The surface covered by the binder is a patch of strands and adjoining loops on a DUF1934 domain-containing protein from Halobacteroidaceae, where aromatic and aliphatic side chains lie among charged ones. The binder is a nanobody. All structures and binding outcomes here are computed predictions, and none comes from an experiment.

Target sequence: MTKEVSIKITGKQKNGTEETEINNHTKGKFYNKQGTYYLRYQEEAKGLKGVNTTLKIEDNQVTLIRQGKVRTIQEFMPQTKTKFDYKTPYGRLELEIEVEILNVNIGSRAGEINLKYQLYDKQGLIGTNWLNIVYKEE

Starting nanobody: QVQLQESGGGLVEAGGSLRLSCLGSGLKSRLLVRGWFRQAPGKEREFVASILTTSGQTNYADSVKGRFTISRDNAKNTVYLQMSSLKPEDTAVYYCAGLRLNGSDVWGQGTQVTVSS

This is the structural model for those sequences.
């Protein structure tokens, strides 16, 4: 059963002493397919227009999929480093995620995902990222 | 808020050289990659070159390989495009741009490069 949901997305990024917080509110769809939960939404923020984001949510893993002007599949697993490609108009970027915290609380009417992770390239740490996503049935 | 400002455009004869600069200011978050795009009148904006902020890895459009070089000075928060062996078809407005960690980008206002025959 697909449900219409409101979604609040808070992103924090820290690199050295610099810290940025971005908040976004949007609408999307929440559904279950064969025991796996999905949260799907389209970004309306400036610079991300036309990008579709899907979160595939499993017991011990979240997969973030973006399609549109950028294309990426990012796997978040607790205490795990994973490599991914970030396909962009500037070229293909090869990056790595190291997850520190993954907390998932999924309900039929509302839920929350919390992520803390480090992002790397071949030269080392780019920065620390936090992602909080809250959805609620409309 | 992030601002990018281009400089160094102008008129140059075919076969000549120009160096464009892109100064970043007001940065609160690091750009993952910075690059140059160009747009001739009546044409779509096209990729020219890019450089990853941390590793310095570069990428070039085929049309400019061997003639253009992208470089950076992280202390000055500046990215450069050295253009040589310029051709009339390189005539365009050149934009610098950068991609944030969240996948959004930021653009400069552009600088005109005109290559006369």
């Amino acid at each position: 059963m697909t449900k219409e949901v409101s979604i609040k997305i808070t992103g924090k990024q820290k690199n050295g002493t610099e810290e940025t917080e971005i908040n976004n509110h949007t609408k999307g769809k929440f559904y279950n397919k064969q025991g796996t939960y999905y949260l799907r939404y389209q970004e309306e923020a400036k610079g991300l227009k036309g990008v579709n984001t899907t979160l595939k949510i499993e017991d011990n893993q979240v997969t973030l999929i973006r399609q549109g002007k950028v294309r990426t599949i990012q796997e978040f697993m607790p205490q795990t480093k994973t490599k991914f490609d970030y396909k962009t108009p500037y070229g293909r970027l090869e990056l790595e995620i190291e997850v520190e915290i993954l907390n998932v609380n999924i309900g039929s009417r509302a839920g929350e995902i919390n992520l803390k992770y480090q992002l790397y390239d071949k030269q080392g740490l780019i920065g620390t990222n936090w992602l909080n996503i809250v959805y609620k049935e409309e | 808020q992030v601002q990018l400002q281009e400089s160094g455009g102008g008129l140059v004869e075919a076969g000549g050289s120009l160096r464009l600069s892109c100064l970043g200011s007001g940065l609160k978050s690091r750009l993952l990659v910075r690059g140059w795009f160009r747009q001739a009148p009546g044409k779509e904006r096209e990729f020219v070159a890019s450089i990853l902020t941390t590793s310095g890895q570069t990428n070039y459009a085929d049309s400019v390989k061997g003639r253009f070089t992208i470089s950076r000075d992280n202390a000055k928060n500046t990215v450069y495009l050295q253009m040589s062996s310029l051709k009339p078809e390189d005539t365009a407005v050149y934009y610098c741009a950068g991609l944030r960690l969240n996948g959004s980008d930021v653009w400069g206002q552009g600088t005109q490069v005109t290559v006369s025959s």

Numbering is sequential along each chain, not by an antibody scheme. Substitutions are always in the binder. Each variant is built on and compared with the baseline, the best design so far, which begins as the starting nanobody.

The first variant combines K28R in CDR1 with D105E in CDR3. K28 grazes target E18 and T20, while D105 forms a salt bridge with target K69. Predicted affinity falls. E105 keeps the bridge and reaches target G47, but R28 finds no stable partner, and binder G103 loses its backbone hydrogen bond to target Y86. Preserving both charges seems insufficient to preserve the surrounding geometry.

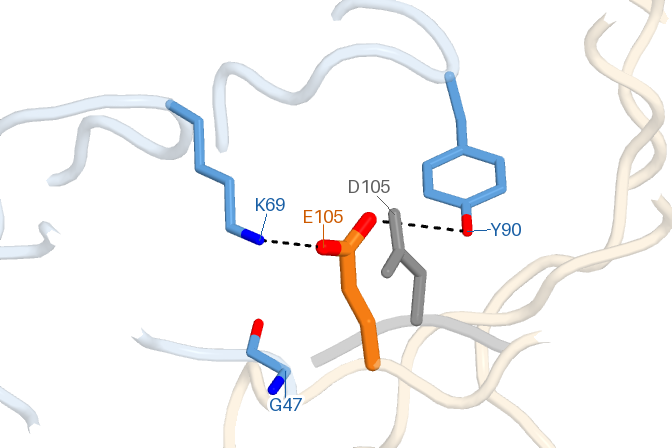
D105E beside target G47, K69 and Y90, with the old side chain gray, the new one orange and target residues blue. The close-ups each come from a single predicted structure, whose polar contacts are dashed; the text goes by what most predictions agree on, which may be fewer bonds.

S29I replaces a CDR1 serine that skims target Q13 and T20, and G98Y a CDR3 glycine whose backbone hydrogen-bonds to target Y90. The variant is predicted to bind worse. The binder shifts: I29 meets target N15 and E18, but the Y90 bond disappears and binder L32 and V33 leave their hydrophobic partners. There may be no room for a ring at position 98.

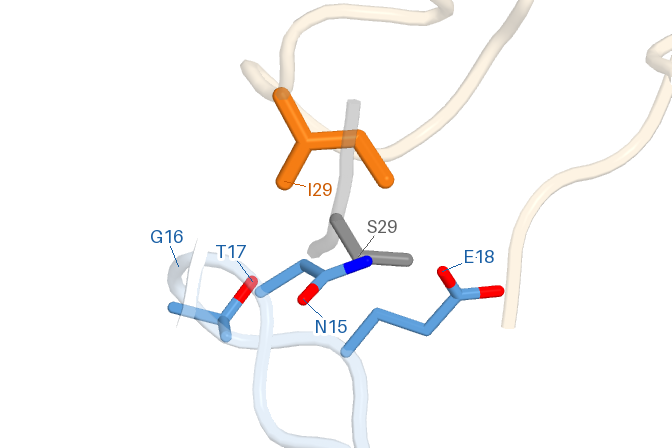
S29I near target N15 and E18, with the old binder overlaid on the new pose.

S55K and S104T alter a CDR2 serine resting on target Q123 and a CDR3 serine against target G47 and L48. Predicted binding is much weaker. K55 hardly reaches Q123, T104 retains only L48, and the salt bridge to target K69 and two contacts with target Y86 are lost. Branching at 104 may displace CDR3.

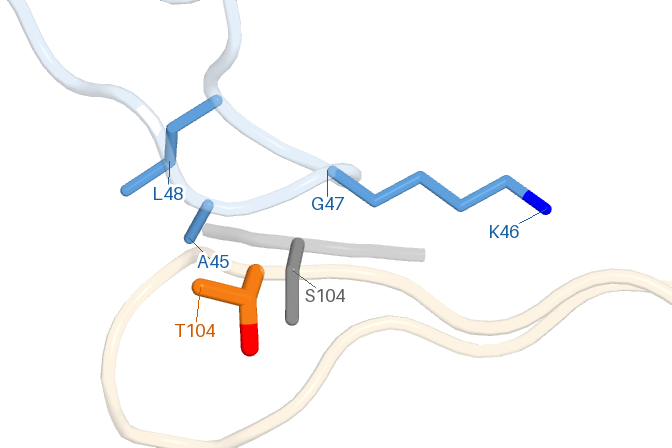
S104T beside target K46, G47 and L48.

G35A and S50H both lie by target Y90, which G35 in CDR1 brushes and S50 in CDR2 both contacts and hydrogen-bonds through the tyrosine's backbone. This is a far poorer predicted binder, with no reliable docking arrangement. Added bulk plausibly crowds the space that receives Y90.

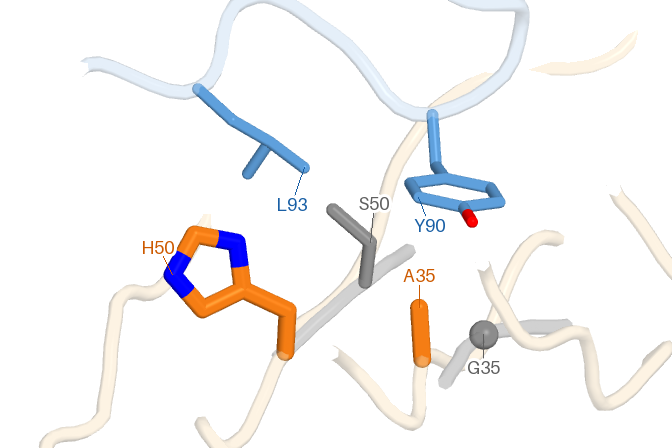
S50H and G35A with target Y90 and L93.

In CDR3, A97E changes an alanine lying against target Y90, and S104G removes the side chain by target G47 and L48. Predicted affinity falls steeply. The complex cannot be modelled with confidence, so explanations are tentative, but burying a carboxylate beside the tyrosine would be costly.

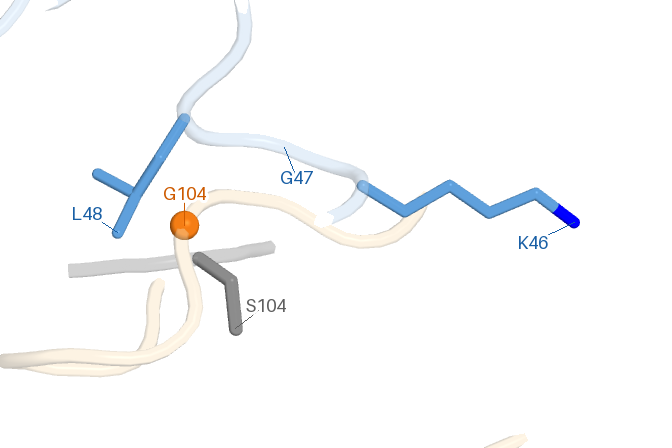
S104G beside target K46, G47 and L48.

R30Y replaces a CDR1 arginine in marginal contact with target N15 and I126, while G98T again changes the glycine bonded to target Y90. The pair is inferior by the score. T98 keeps that bond and the Y30 backbone bonds to target E18, but binder L52 leaves target L93 and the K69 salt bridge breaks. Even a modest side chain at 98 may disturb the fit.

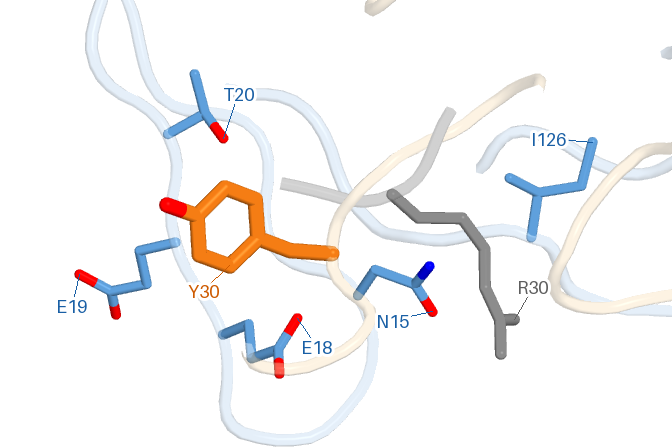
R30Y among target N15, E18, T20 and I126.

S55R revisits the serine on target Q123, together with N102V in CDR3, where the asparagine lightly touches target I22, L48, R66 and Y86. The variant is predicted to bind far worse. In a shifted pose, R55 pairs with target E94 and V102 meets target Q13, while contacts with target Y86, P89 and Y90 are lost. New salt bridges apparently cannot replace that packing.

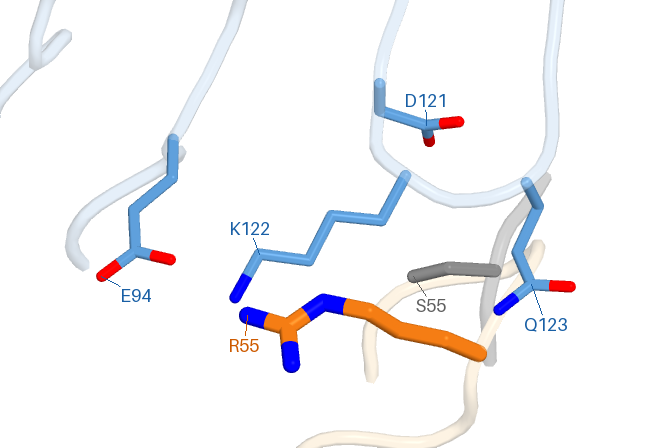
S55R near target E94, K122 and Q123.

L99M changes a CDR3 leucine lying on target T88 and Y90, and D105E lengthens the partner of target K69. Predicted affinity is essentially unchanged, so the baseline stays. M99 additionally reaches target Y86, and E105 keeps its bridge while bonding to Y90, but binder S104 slips off target G47. Both substitutions appear tolerated.

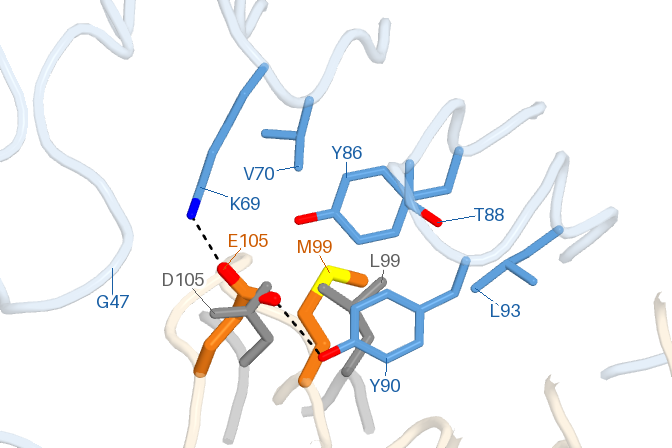
L99M and D105E with target K69, Y86, T88 and Y90.

L52N makes polar the CDR2 leucine on target L93, and D105F removes the charge facing target K69. Predicted binding is far weaker. Neither new residue holds a contact, and binder F37, S50 and A97 lose interactions with target P89 and Y90. Each substitution probably mismatches the chemistry of its former partner.

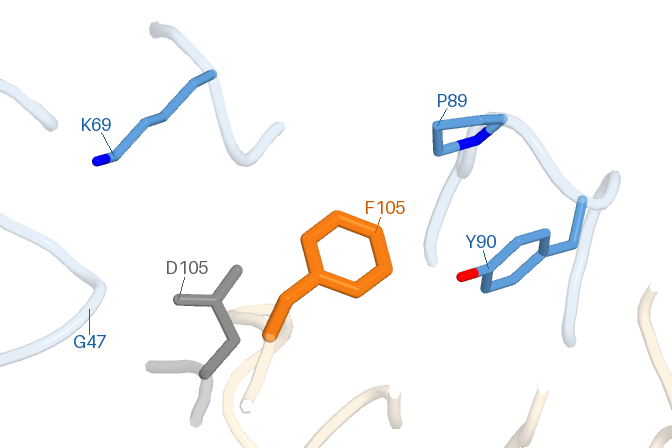
D105F near target G47, K69, P89 and Y90.

R30L replaces the arginine loosely touching target N15 and I126, and L99M the leucine on target T88 and Y90. The result is a better predicted binder and becomes the baseline, carrying both forward. L30 settles against target Q13, E19 and T20, M99 adds target Y86, and the backbone of binder S29 bonds to target E18. A compact nonpolar side chain may seat CDR1 on these strands. The earlier neutral result with L99M points toward R30L, though neither is tested alone.

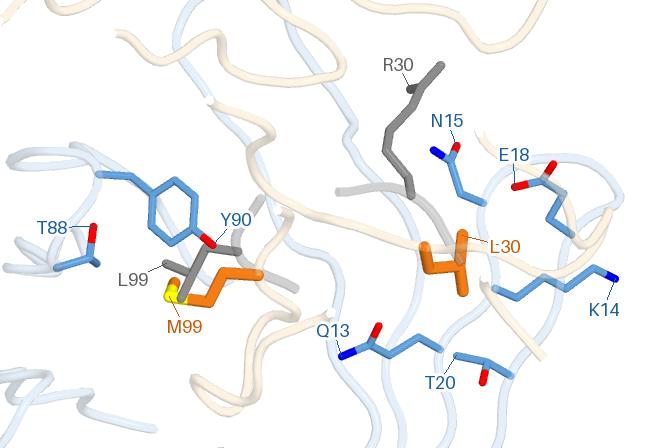
L99M and R30L with target Q13, E18, T20, T88 and Y90.

L27Y enlarges a CDR1 leucine at the edge of target E18, and S104Y the serine on target L48. Predicted affinity drops sharply. Y27 gains target E19 and T20, but Y104 leaves L48 and only grazes target A45, suggesting that a ring does not fit against this loop.

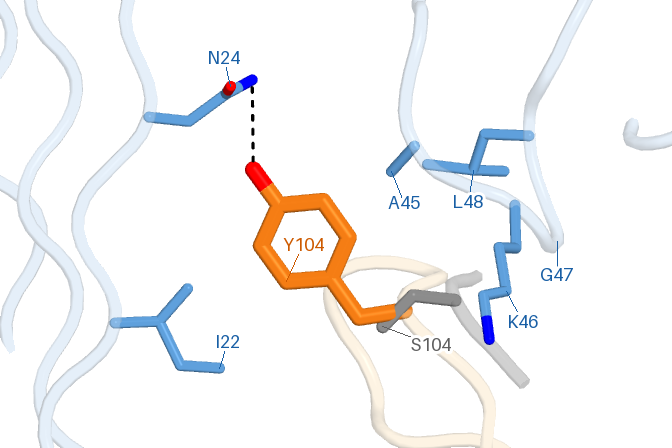
S104Y near target A45, G47 and L48.

K28R, at the lysine brushing target E18, is now paired with G98Y, at the glycine bonded to target Y90. The variant is markedly inferior by the score. R28 remains peripheral, Y98 has no lasting contact, and binder L101 and G103 both lose backbone bonds to target Y86. Bulk at 98 again seems to unseat CDR3.

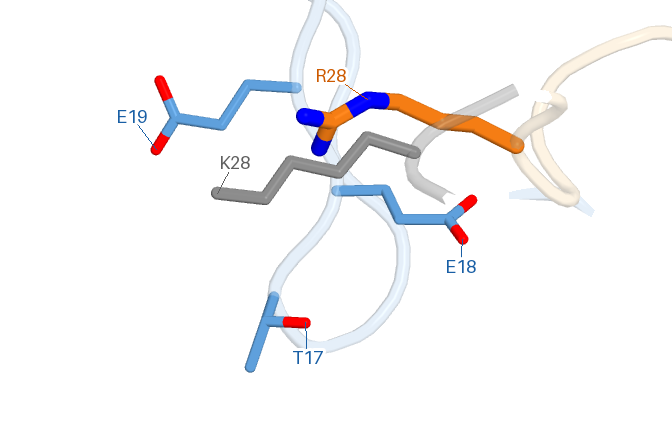
K28R near target E18 and E19, with the old binder overlaid on the new pose.

G26N and G103Q replace two glycines, one in CDR1 without a regular partner and one in CDR3 whose backbone bonds to target K69 and Y86. Predicted binding is much weaker. N26 stays unengaged, while Q103 trades those bonds for one to target T20, and several CDR1 and CDR2 contacts rearrange. The original loop shape may require glycine at 103.

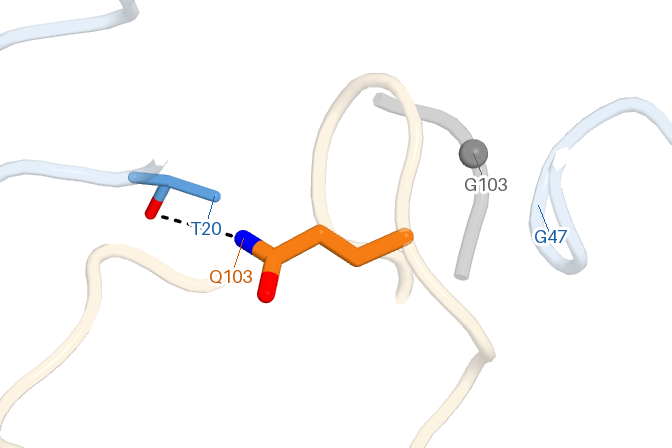
G103Q near target T20 and G47, with the old binder overlaid on the new pose.

K28R, beside target E18, is next combined with S104V, on target L48. This variant is predicted to bind worse. R28 now forms a salt bridge with E18 and V104 retains L48, although binder T54 loses target I126. These contacts do not readily explain the decline.

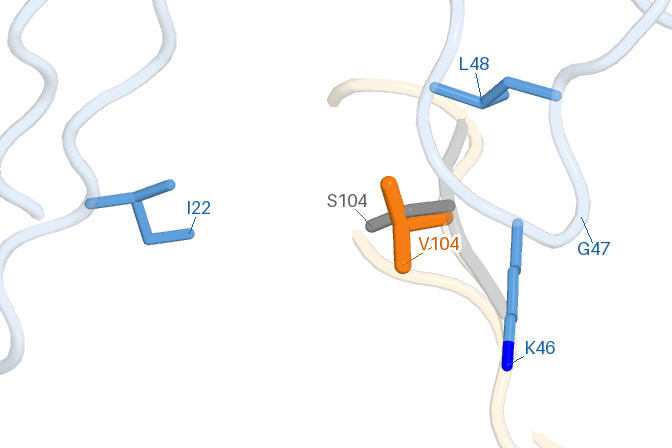
S104V with target I22, G47 and L48.

T54N and Q57T lie in CDR2, where T54 rests on target I126 and Q57 skims target R92 and K122. Predicted affinity rises, and both substitutions join the baseline. N54 keeps I126 and hydrogen-bonds to target D121 and the backbone of target G124, whereas T57 hardly engages. The amide's fit to this turn is the likelier cause, though it is not isolated.

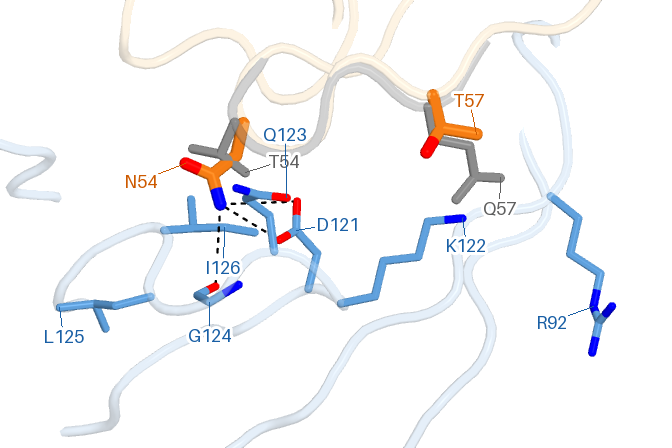
T54N and Q57T with target R92, D121, K122, G124 and I126.

L52M varies the leucine on target L93, and D105E the aspartate paired with target K69. The variant is predicted to bind about as well, and neither substitution is kept. M52 preserves the L93 contact, while E105 exchanges its salt bridge for a hydrogen bond and packing with target Y90. Similar chemistry seems to suffice at both sites.

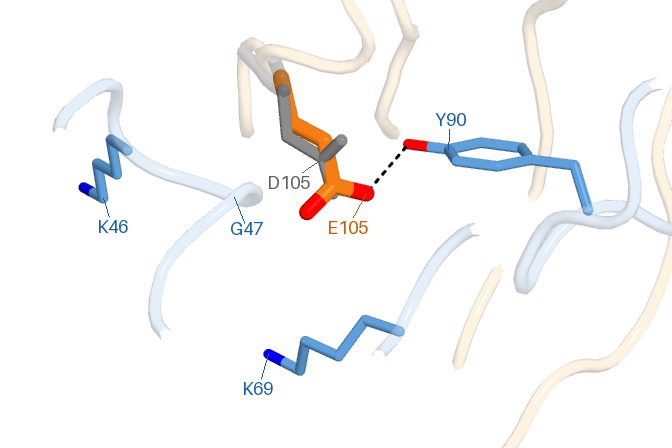
D105E with target G47, K69 and Y90.

S50R replaces the serine bonded to target Y90, and N54V the asparagine bonded to target D121 and G124. This is a poorer predicted binder. R50 maintains the Y90 interactions, but V54 keeps only target I126, and binder S55 loses its backbone bond to D121. Valine's inability to supply side-chain hydrogen bonds is a likely contributor.

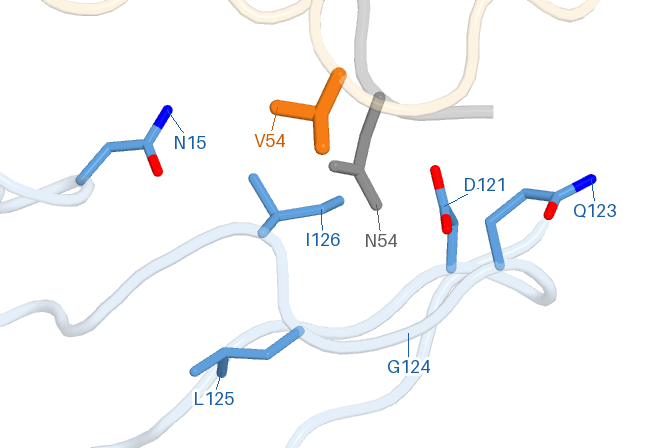
N54V beside target D121, G124 and I126.

N54W changes the same asparagine at target D121 and G124, while L101D changes a CDR3 leucine that lies on target L119 and bonds through its backbone to target Y86. Predicted affinity falls greatly. W54 contacts target N15 and I126 without the asparagine's bonds, and D101 keeps its backbone bond but loses L119. A charge probably suits that hydrophobic spot poorly.

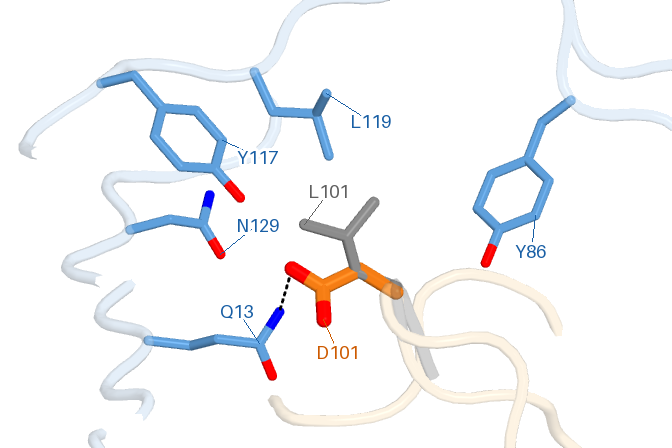
L101D among target Y86, Y117 and L119.

The best design overall carries R30L, T54N, Q57T and L99M. It is predicted to bind far better than the starting nanobody, and its interface is modelled with confidence.

Final nanobody: QVQLQESGGGLVEAGGSLRLSCLGSGLKSLLLVRGWFRQAPGKEREFVASILTNSGTTNYADSVKGRFTISRDNAKNTVYLQMSSLKPEDTAVYYCAGMRLNGSDVWGQGTQVTVSS

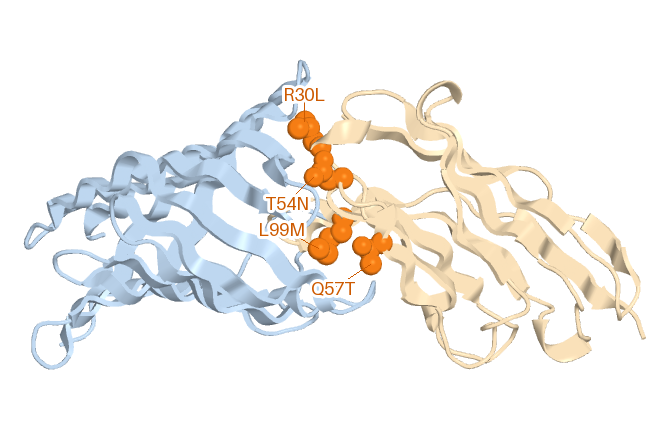
The final complex, with the target pale blue, the binder pale orange and side chains differing from the start as orange spheres.

The predictions favor a binder that encloses target Y90, using nonpolar V33, F37, F47 and M99 with small S50, A97 and G98. They also favor hydrophobic side chains at binder positions 32, 52 and 101 to cover target Y86, L93, L119 and I126, and leucine at 30 against the target strands bearing Q13 and T20. Around this core, the preferred binder residues are asparagine at 54 for target D121 and G124, glycine at 103 for a backbone bond to target Y86, serine at 104 against target G47 and L48, and an acid at 105 near target K69.

Although every substitution is tested in a pair, the predictions argue against bulk at binder positions 50, 98, 103 and 104, charge at 97 or 101, long basic side chains at 55, and arginine at 28. New peripheral contacts are not favored when they cost the hold on target Y86 and Y90.